The target is a ribonuclease 3-like protein from Trifolium pratense.

Target sequence: MRSTPTFTIFAIFLITILPHGHSSSPFSTALETLQKQLGYNFTSVSLLRRAMTHASFSQENNKAFSIVGATIIESTVSFNLISKYIDISAKELNHKLSLISNVDSSCAVDGINLGLHKVVRVSSKTNSSSTAVVCGAFRSIFAAIAIDTGNPCNAGNFFLNIHGGLDLGVYAAM

Starting nanobody, numbered sequentially along the chain: EVQLVESGGGVVQPGGSLRLSCVASRITSDMPAMAWYRQTPGNQRDWLATILYLGATRYADSVKGRFTVSRDNAKNTVYLQMNSLRPEDTALYYCRDSSNDYWGQGTLVTVSS

In silico complex, binder last:
């Protein structure tokens, strides 16, 4: 009697809060693999968990993170381009920024290359492979790194390493 | 401290092929992003290709379809297969551990008739 209702509620609560002694959860395992792919071990893994959570899945989700991440990517790319090509025209700079910011042809491609379509949590009615979902998750990674480190510039370097085609590290390290 | 050593450079005729290797030693991490670059005299290093730890790749437009990057994580080695070589591919080729900003010393590729 005394252990049944309270214990059951406590056990359910423990299961939903203690989830996942984490070695058995597919999602927790996917986050560990993603950290290896990023080359970054989160101090607060909850930030990466939020980055990999679409708005269809939970109220605590990546929608705001994706906005911050997009800003980090554009700042990083524009700074790298003008540092390499000081005389770049505004027209050419805007054109290159529009290419890197394209959801379908750039952002989602980078996200697919990391396997984010297999990691991001979505509702049963949401396609985790859609370019909007994958791009949102991809952008959100860099917001998560920036928050975890306190350093948006550092987060931008992780984007450059994954995306390729830019040489930011050469300018900083050489 | 990671050390990167490139090899496989040489002289080839236009249309020929070369395979470059980059062997990493003294590894302290998984090297999540490895890349190939090249440099011609008087110019900055140009990015060619990136390969991620699980094998996903990206290529610069100038080499897409002709160059293939691959990696063998058990051997800590990254490869660049270069096919259909052109005279403009003549350059010093560098391997880079992009995550830690380590560079090899480079290997020279000369494409000339």
């Amino acid at each position: 009697m005394r252990s049944t209702p309270t214990f059951t509620i406590f056990a359910i609560f423990l299961i939903t809060i203690l989830p996942h002694g984490h070695s058995s959860s597919p999602f927790s395992t996917a986050l560990e693999t993603l950290q290896k792919q990023l080359g970054y071990n989160f101090t607060s893994v909850s930030l990466l968990r939020r980055a990999m959570t679409h708005a269809s899945f939970s109220q605590e989700n990546n929608k705001a993170f994706s906005i911050v991440g997009a800003t980090i990517i554009e700042s990083t790319v524009s700074f790298n381009l003008i540092s390499k090509y000081i005389d770049i025209s505004a027209k050419e700079l805007n054109h290159k920024l529009s290419l890197i910011s394209n959801v379908d042809s750039s952002c989602a491609v980078d996200g697919i290359n990391l396997g984010l379509h297999k990691v991001v949590r979505v509702s049963s009615k949401t396609n985790s492979s859609s370019t909007a979902v994958v791009c949102g998750a991809f952008r959100s990674i860099f917001a998560a790194i920036a928050i975890d480190t306190g350093n948006p510039c550092n987060a931008g370097n992780f984007f450059l390493n994954i995306h390729g085609g830019l040489d930011l590290g050469v300018y900083a390290a050489m | 401290e990671v050390q990167l050593v490139e090899s496989g450079g040489g002289v080839v005729q236009p249309g020929g092929s070369l395979r470059l290797s980059c062997v990493a030693s003294r590894i302290t991490s998984d090297m999540p992003a490895m890349a190939w670059y090249r440099q011609t005299p008087g110019n900055q290093r140009d990015w060619l290709a990136t390969i991620l730890y699980l094998g996903a790749t990206r290529y610069a437009d100038s080499v897409k379809g002709r160059f293939t990057v691959s990696r063998d994580n058990a051997k800590n080695t990254v490869y660049l297969q270069m096919n259909s070589l052109r005279p403009e591919d003549t350059a010093l080729y560098y391997c880079r551990d992009s995550s830690n900003d380590y560079w090899g010393q480079g290997t020279l590729v000369t494409v000339s008739s």

Every structure and effect described here comes from computational prediction of the interface, and none has been confirmed by experiment.

## Design 1

Asp30Asn/Arg96Glu/Ser99Gly underperforms in silico against the starting nanobody, which remains the template, the best design so far. Asn30 in CDR1 gains a hydrogen bond to the backbone of target Lys36, while positions 96 and 99 in CDR3 contribute little before or after. However, the pose shifts, and the binder's Arg58 loses its salt bridge to target Asp110 while gaining a hydrogen bond to the Gly165 backbone. The lost charge pair may outweigh both gains.

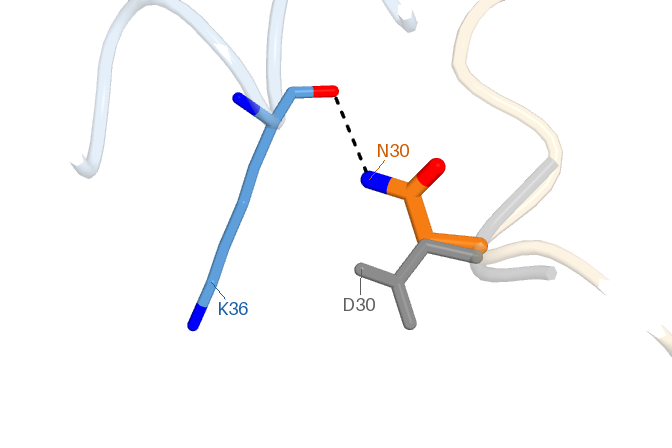
Asp30Asn beside target Lys36, with the old side chain in gray, the new one in orange and target residues in blue. The close-ups each come from a single predicted structure, whose polar contacts are dashed; the text counts only contacts that most of the models share.

## Design 2

With Ala56Gly/Ser98Ala, predicted binding is improved, and this becomes the template. Ala98 in CDR3 still rests against target Asn161, though without the backbone hydrogen bond Ser98 made. In CDR2, Gly56 gives up most of its contact with target Asn113, but the backbone of neighbouring Thr57 now hydrogen-bonds to that residue, and binder Leu52 reaches target Leu114. Removing the methyl group may let CDR2 settle closer to this helix, although neither substitution is tested alone.

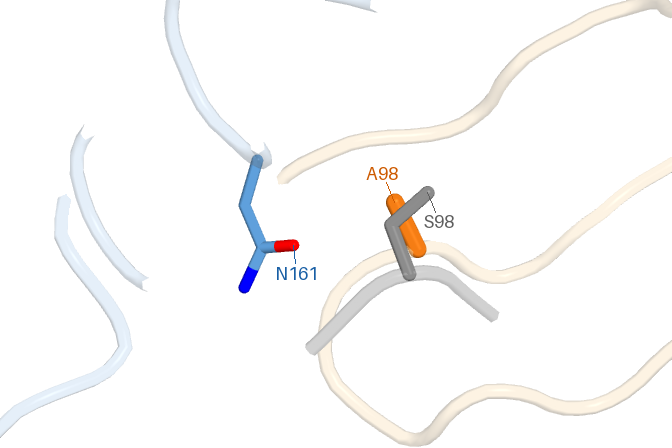
Ser98Ala next to target Asn161.

## Design 3

Pro32Gln/Leu52Val/Arg58Leu is expected to reduce affinity sharply. The nanobody can no longer be placed reliably, so only the old contacts offer clues. Pro32 lay against target Gln37, Leu38 and Gly39, and Leu52 against Asn113, Leu114 and Ile162. Arg58 paired with target Asp110 and hydrogen-bonded to the His163 backbone. Valine has less reach than leucine, and a leucine at 58 can make neither of those polar interactions.

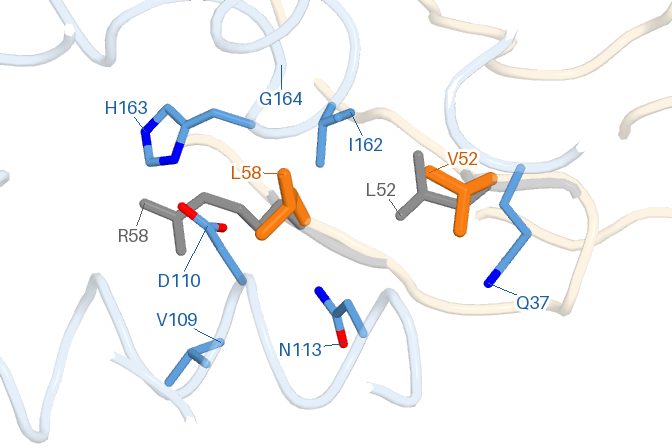
Arg58Leu and Leu52Val, overlaid on the template's pose, near target Asp110, Ile162 and His163.

## Design 4

The modelled interface deteriorates markedly with Pro32Gln/Leu54Ile. Gln32 contacts target Lys36 and Gln37, leaving Leu38 and Gly39, while Ile54 in CDR2 keeps Gln37 and adds Leu114. Elsewhere, binder Arg58 loses its hydrogen bond to the target's His163 backbone. A longer side chain at 32 or a β-branched one at 54 may disturb how the loops sit.

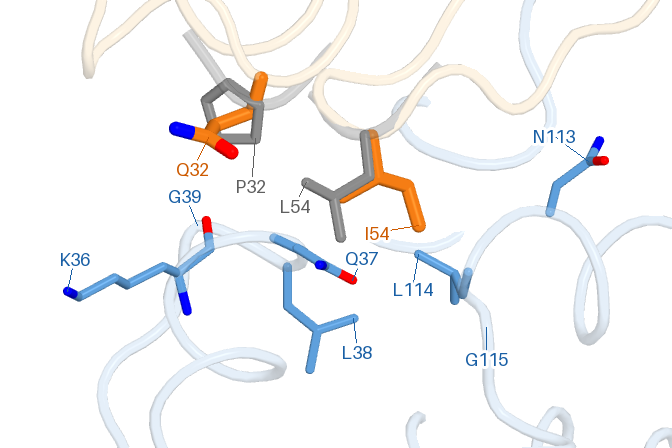
Pro32Gln and Leu54Ile near target Lys36, Gln37, Leu38 and Leu114.

## Design 5

Gly56Tyr/Ser99Met underperforms badly in silico. Both larger side chains find partners: Tyr56 lies against target Asn113, and Met99 against Phe158 and Asn161, where serine only grazed the latter. Yet binder Leu52 and Thr57 both lose hold of Asn113. Tyrosine may be wedging CDR2 away from the helix, which would fit the earlier result with glycine, but the methionine could be costly too.

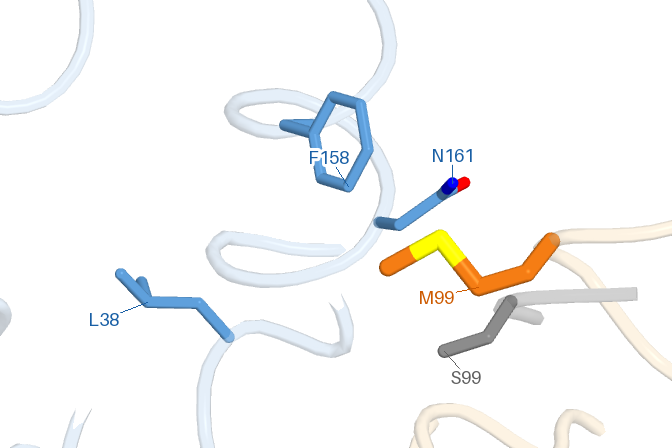
Ser99Met beside target Leu38, Phe158 and Asn161.

## Design 6

Thr50Phe/Leu54Ile/Arg58Ala, all in CDR2, greatly reduces predicted binding and leaves the docking uncertain. Thr50 sat at the edge of contact with target Asn161, Ile162 and Gly164, where a phenyl ring may not fit. Ile54 reshapes the side chain facing target Gln37, and Ala58 can reach neither Asp110 nor His163 as arginine did. Any of these could contribute.

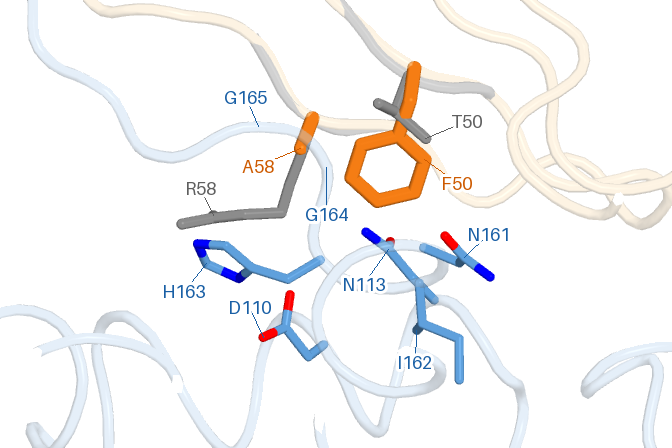
Arg58Ala and Thr50Phe, superimposed on the template's pose, near target Asp110, Asn161, His163 and Gly164.

## Design 7

For Leu54Pro/Arg58Asn/Ala98Asn, predicted binding is reduced. Pro54 keeps little of leucine's contact with target Gln37. Asn58 preserves the hydrogen bond to the His163 backbone but has no charge to offer Asp110, while Asn98 adds hydrogen bonds with target Asn161. These retained and new polar contacts may explain why the loss is milder than in the earlier designs that replace Arg58.

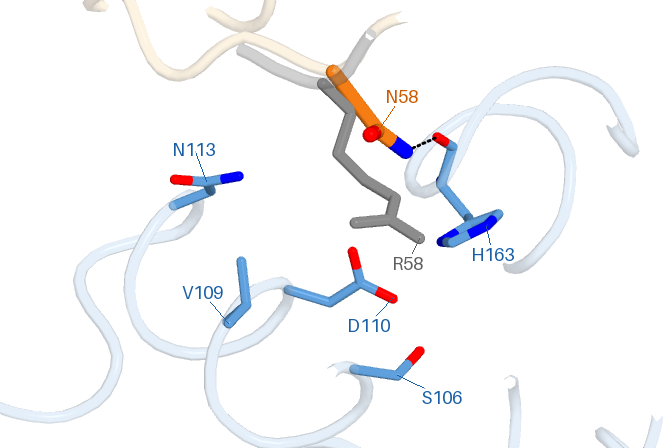
Arg58Asn with target Asp110, Asn113 and His163.

## Design 8

Pro32Gly/Leu52Ile/Arg58Leu falls far below the template in silico, with no dependable binding mode. Glycine removes the ring that lay along target Gln37 to Gly39, and isoleucine moves the branch point of the side chain facing Leu114 and Ile162. Leucine again strips position 58 of its charge and hydrogen-bond donors, a plausible common cause with design 3.

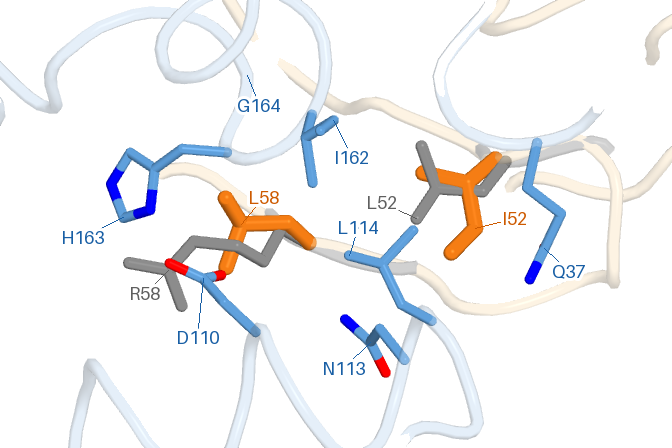
Leu52Ile and Arg58Leu, overlaid on the template's pose, near target Asp110, Leu114, Ile162 and His163.

## Design 9

Arg58Leu/Ser99Asn is also expected to reduce affinity severely, and its placement is unresolved. This time binder Pro32 and Leu52 are intact, and Ser99 had only a marginal contact with target Asn161 to lose. Suspicion therefore falls on putting a hydrocarbon beside the target's Asp110 carboxylate, though Asn99 cannot be cleared.

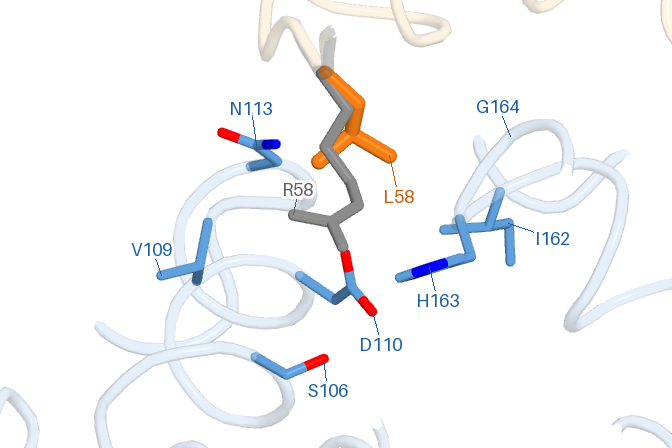
Arg58Leu, set onto the template's pose, facing target Asp110 and His163.

## Design 10

Asp30Thr/Arg58Met makes the modelled interface much poorer, again without a trustworthy orientation. Asp30 merely brushed target Lys36, so the change at 58 is the likelier cause. Methionine approaches arginine in length and flexibility but is uncharged and donates no hydrogen bonds, suggesting that reach alone does not satisfy target Asp110 and His163.

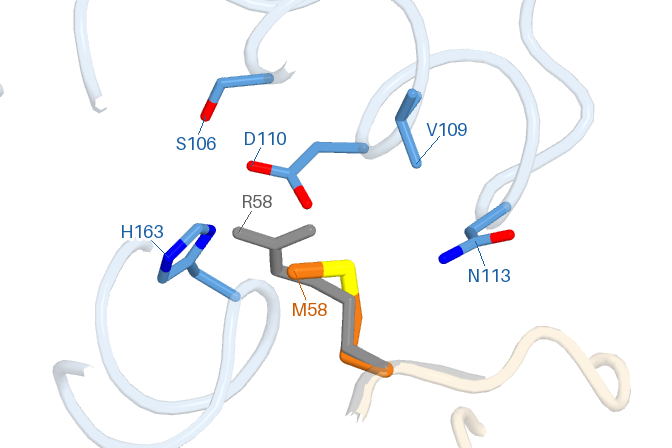
Arg58Met, superimposed on the template's pose, near target Asp110, Asn113 and His163.

## Design 11

The single substitution Ser99Trp strongly reduces predicted binding. Where serine skimmed target Asn161, the indole now lies against Leu38 and Phe158. That looks like a good hydrophobic match, so the contacts do not explain the result. Accommodating so large a ring may strain CDR3, and the outcome suggests that Met99 could have shared in the cost of design 5.

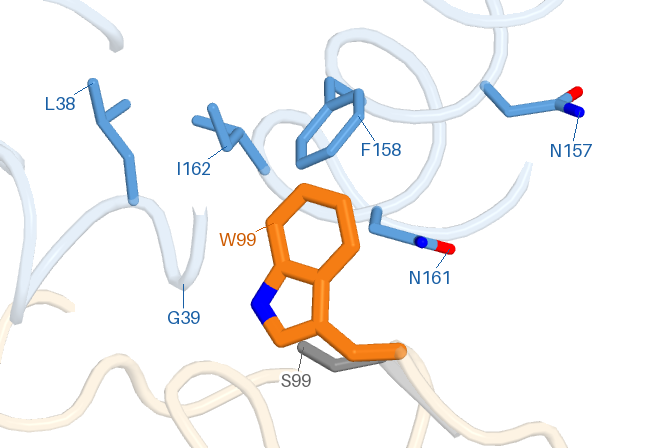
Ser99Trp among target Leu38, Phe158 and Asn161.

## Design 12

Pro32Gly/Ala33Val/Ser99Phe underperforms by a wide margin in silico, and no convincing complex emerges. Gly32 lacks the ring that met target Gln37 to Gly39, while Val33 and Phe99 both add bulk at positions facing Asn161. Given the tryptophan result, the aromatic at 99 is a reasonable suspect, but the effects cannot be separated.

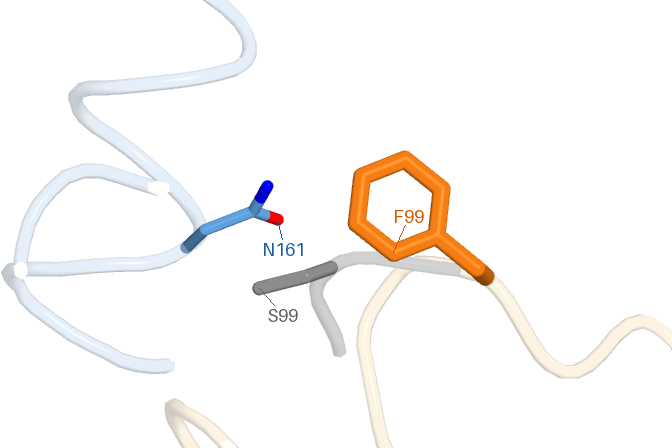
Ser99Phe, overlaid on the template's pose, beside target Asn161.

## Design 13

With Pro32Gln/Ser99Leu, the modelled interface deteriorates steeply. The docking is too uncertain to assign new contacts. Glutamine has now replaced the proline beside target Gln37 in three poor designs, always with other substitutions. Leucine extends the pattern of larger hydrophobic residues faring badly at binder position 99, next to target Asn161.

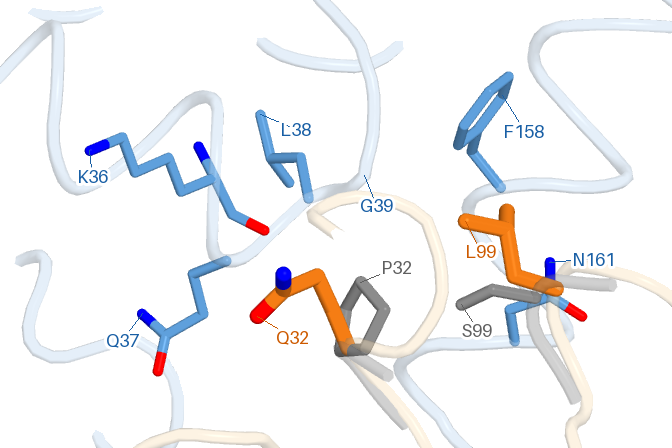
Pro32Gln and Ser99Leu near target Gln37, Leu38, Phe158 and Asn161.

## Design 14

Pro32Gly/Tyr53Pro/Ser99Thr outperforms the template in silico and replaces it. Gly32 makes no lasting target contact, but Pro53 in CDR2 now rests on target Gln37, whereas Tyr53 had no stable partner. Thr99 stays small and lightly contacts target Gly39 and Asn161. Proline may stiffen CDR2 while taking over part of Pro32's role, though no substitution can be credited alone. Pro32 is evidently dispensable in this setting, so its loss need not explain designs 8 and 12.

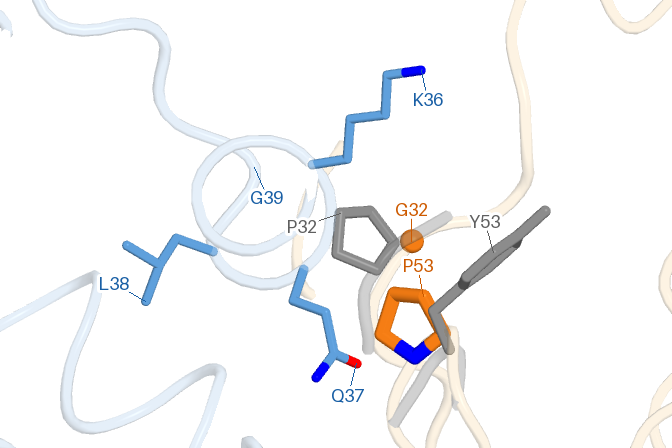
Pro32Gly and Tyr53Pro along target Lys36, Gln37, Leu38 and Gly39.

## Design 15

Ala33Ile is expected to enhance affinity and is carried forward into the template. In the previous template, this CDR1 alanine hardly reached target Asn161. Isoleucine sits against both Asn161 and Ile162, probably filling a gap and burying hydrophobic surface on that helix. Since nothing else changes, the gain belongs to this substitution.

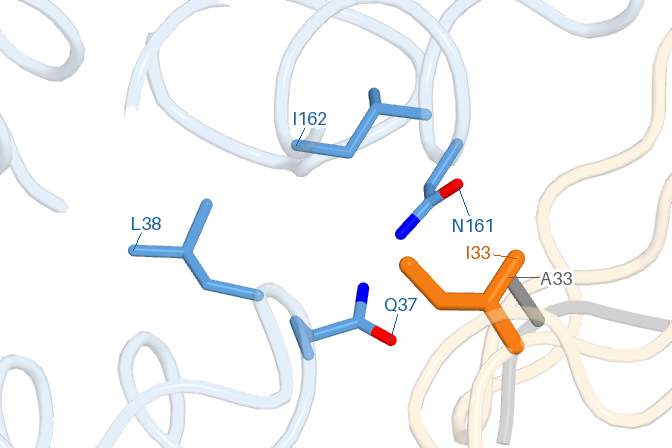
Ala33Ile with target Gln37, Leu38, Asn161 and Ile162.

## Design 16

Ile33Leu/Leu54Phe/Gly56Arg sharply reduces predicted binding, and the nanobody finds no reliable position. Leucine alters the shape that fitted target Asn161 and Ile162. Phenylalanine enlarges residue 54, which by now both contacts target Gln37 and hydrogen-bonds to it through the backbone. Arg56, like tyrosine earlier, may crowd target Asn113. With three changes, this says little about Leu33 itself.

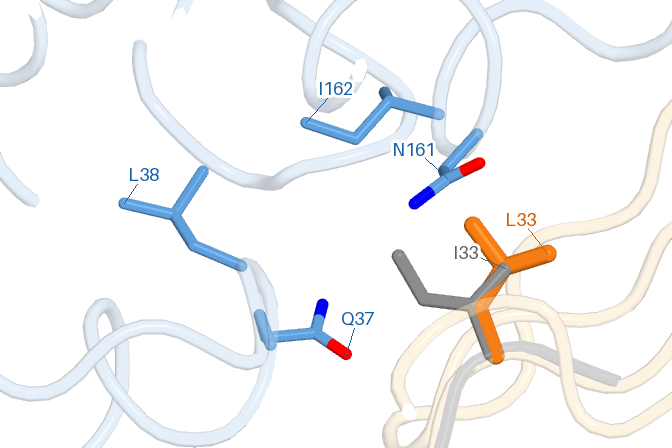
Ile33Leu, set onto the template's pose, near target Leu38, Asn161 and Ile162.

## Design 17

Ile33Glu on its own underperforms drastically in silico and yields no credible docking. It puts a carboxylate where isoleucine met target Asn161 and Ile162. Burying that charge without a compensating partner would be costly, which fits a site that accepts alanine and prefers the larger nonpolar isoleucine.

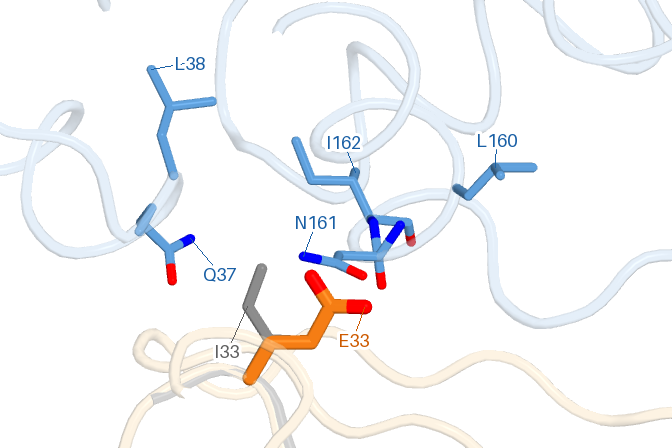
Ile33Glu, overlaid on the template's pose, near target Leu38, Asn161 and Ile162.

## Design 18

Arg58Lys leaves predicted binding essentially unchanged, and the template keeps arginine. Lysine preserves the salt bridge to target Asp110 and the hydrogen bond to the His163 backbone. Some close contact with His163 goes, while binder Pro53 picks up target Lys36. Set against the neutral replacements, this suggests that the site needs a long, positively charged donor and can do without the guanidinium group itself.

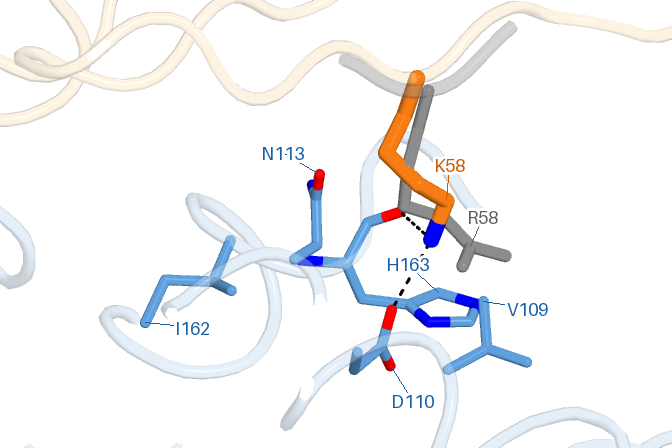
Arg58Lys with target Asp110, Asn113 and His163.

## What the predictions favor

The best design overall is design 15, carrying Pro32Gly/Ala33Ile/Tyr53Pro/Ala56Gly/Ser98Ala/Ser99Thr. Its interface is modelled with confidence, and its predicted binding is far better than that of the starting nanobody.

Final sequence: EVQLVESGGGVVQPGGSLRLSCVASRITSDMGIMAWYRQTPGNQRDWLATILPLGGTRYADSVKGRFTVSRDNAKNTVYLQMNSLRPEDTALYYCRDATNDYWGQGTLVTVSS

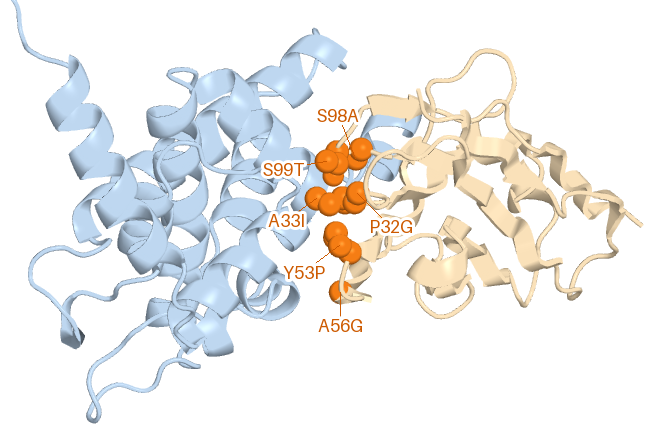
The final complex, with the target in pale blue, the binder in pale orange and side chains that differ from the start as orange spheres.

The predictions favor arginine or lysine at binder position 58, bridging target Asp110 and the His163 backbone. Every design with a neutral residue there fares worse, although each also carries other substitutions. At 33 they favor nonpolar isoleucine against target Asn161 and Ile162.

The rest of CDR2 does best with Leu52 against target Asn113, Leu114 and Ile162, and with Pro53 and Leu54 on Gln37. Glycine at 56 probably leaves room for the Thr57 backbone to bond to Asn113. In CDR3, small residues are favored: Ala98 contacts target Asn161 and again makes a backbone hydrogen bond to it, while Thr99 rests on Gly39. Framework Trp47 covers target Gly164 and Gly165, and binder Asp61 lies near the like-charged target Asp167, but neither position is tested.

The models argue against glutamate at 33, losing the positive charge at 58 and bulk at 99, with weaker evidence against large residues at 56 and glutamine at 32. Extra contact appears worthwhile only when it fits without disturbing the interactions already in place.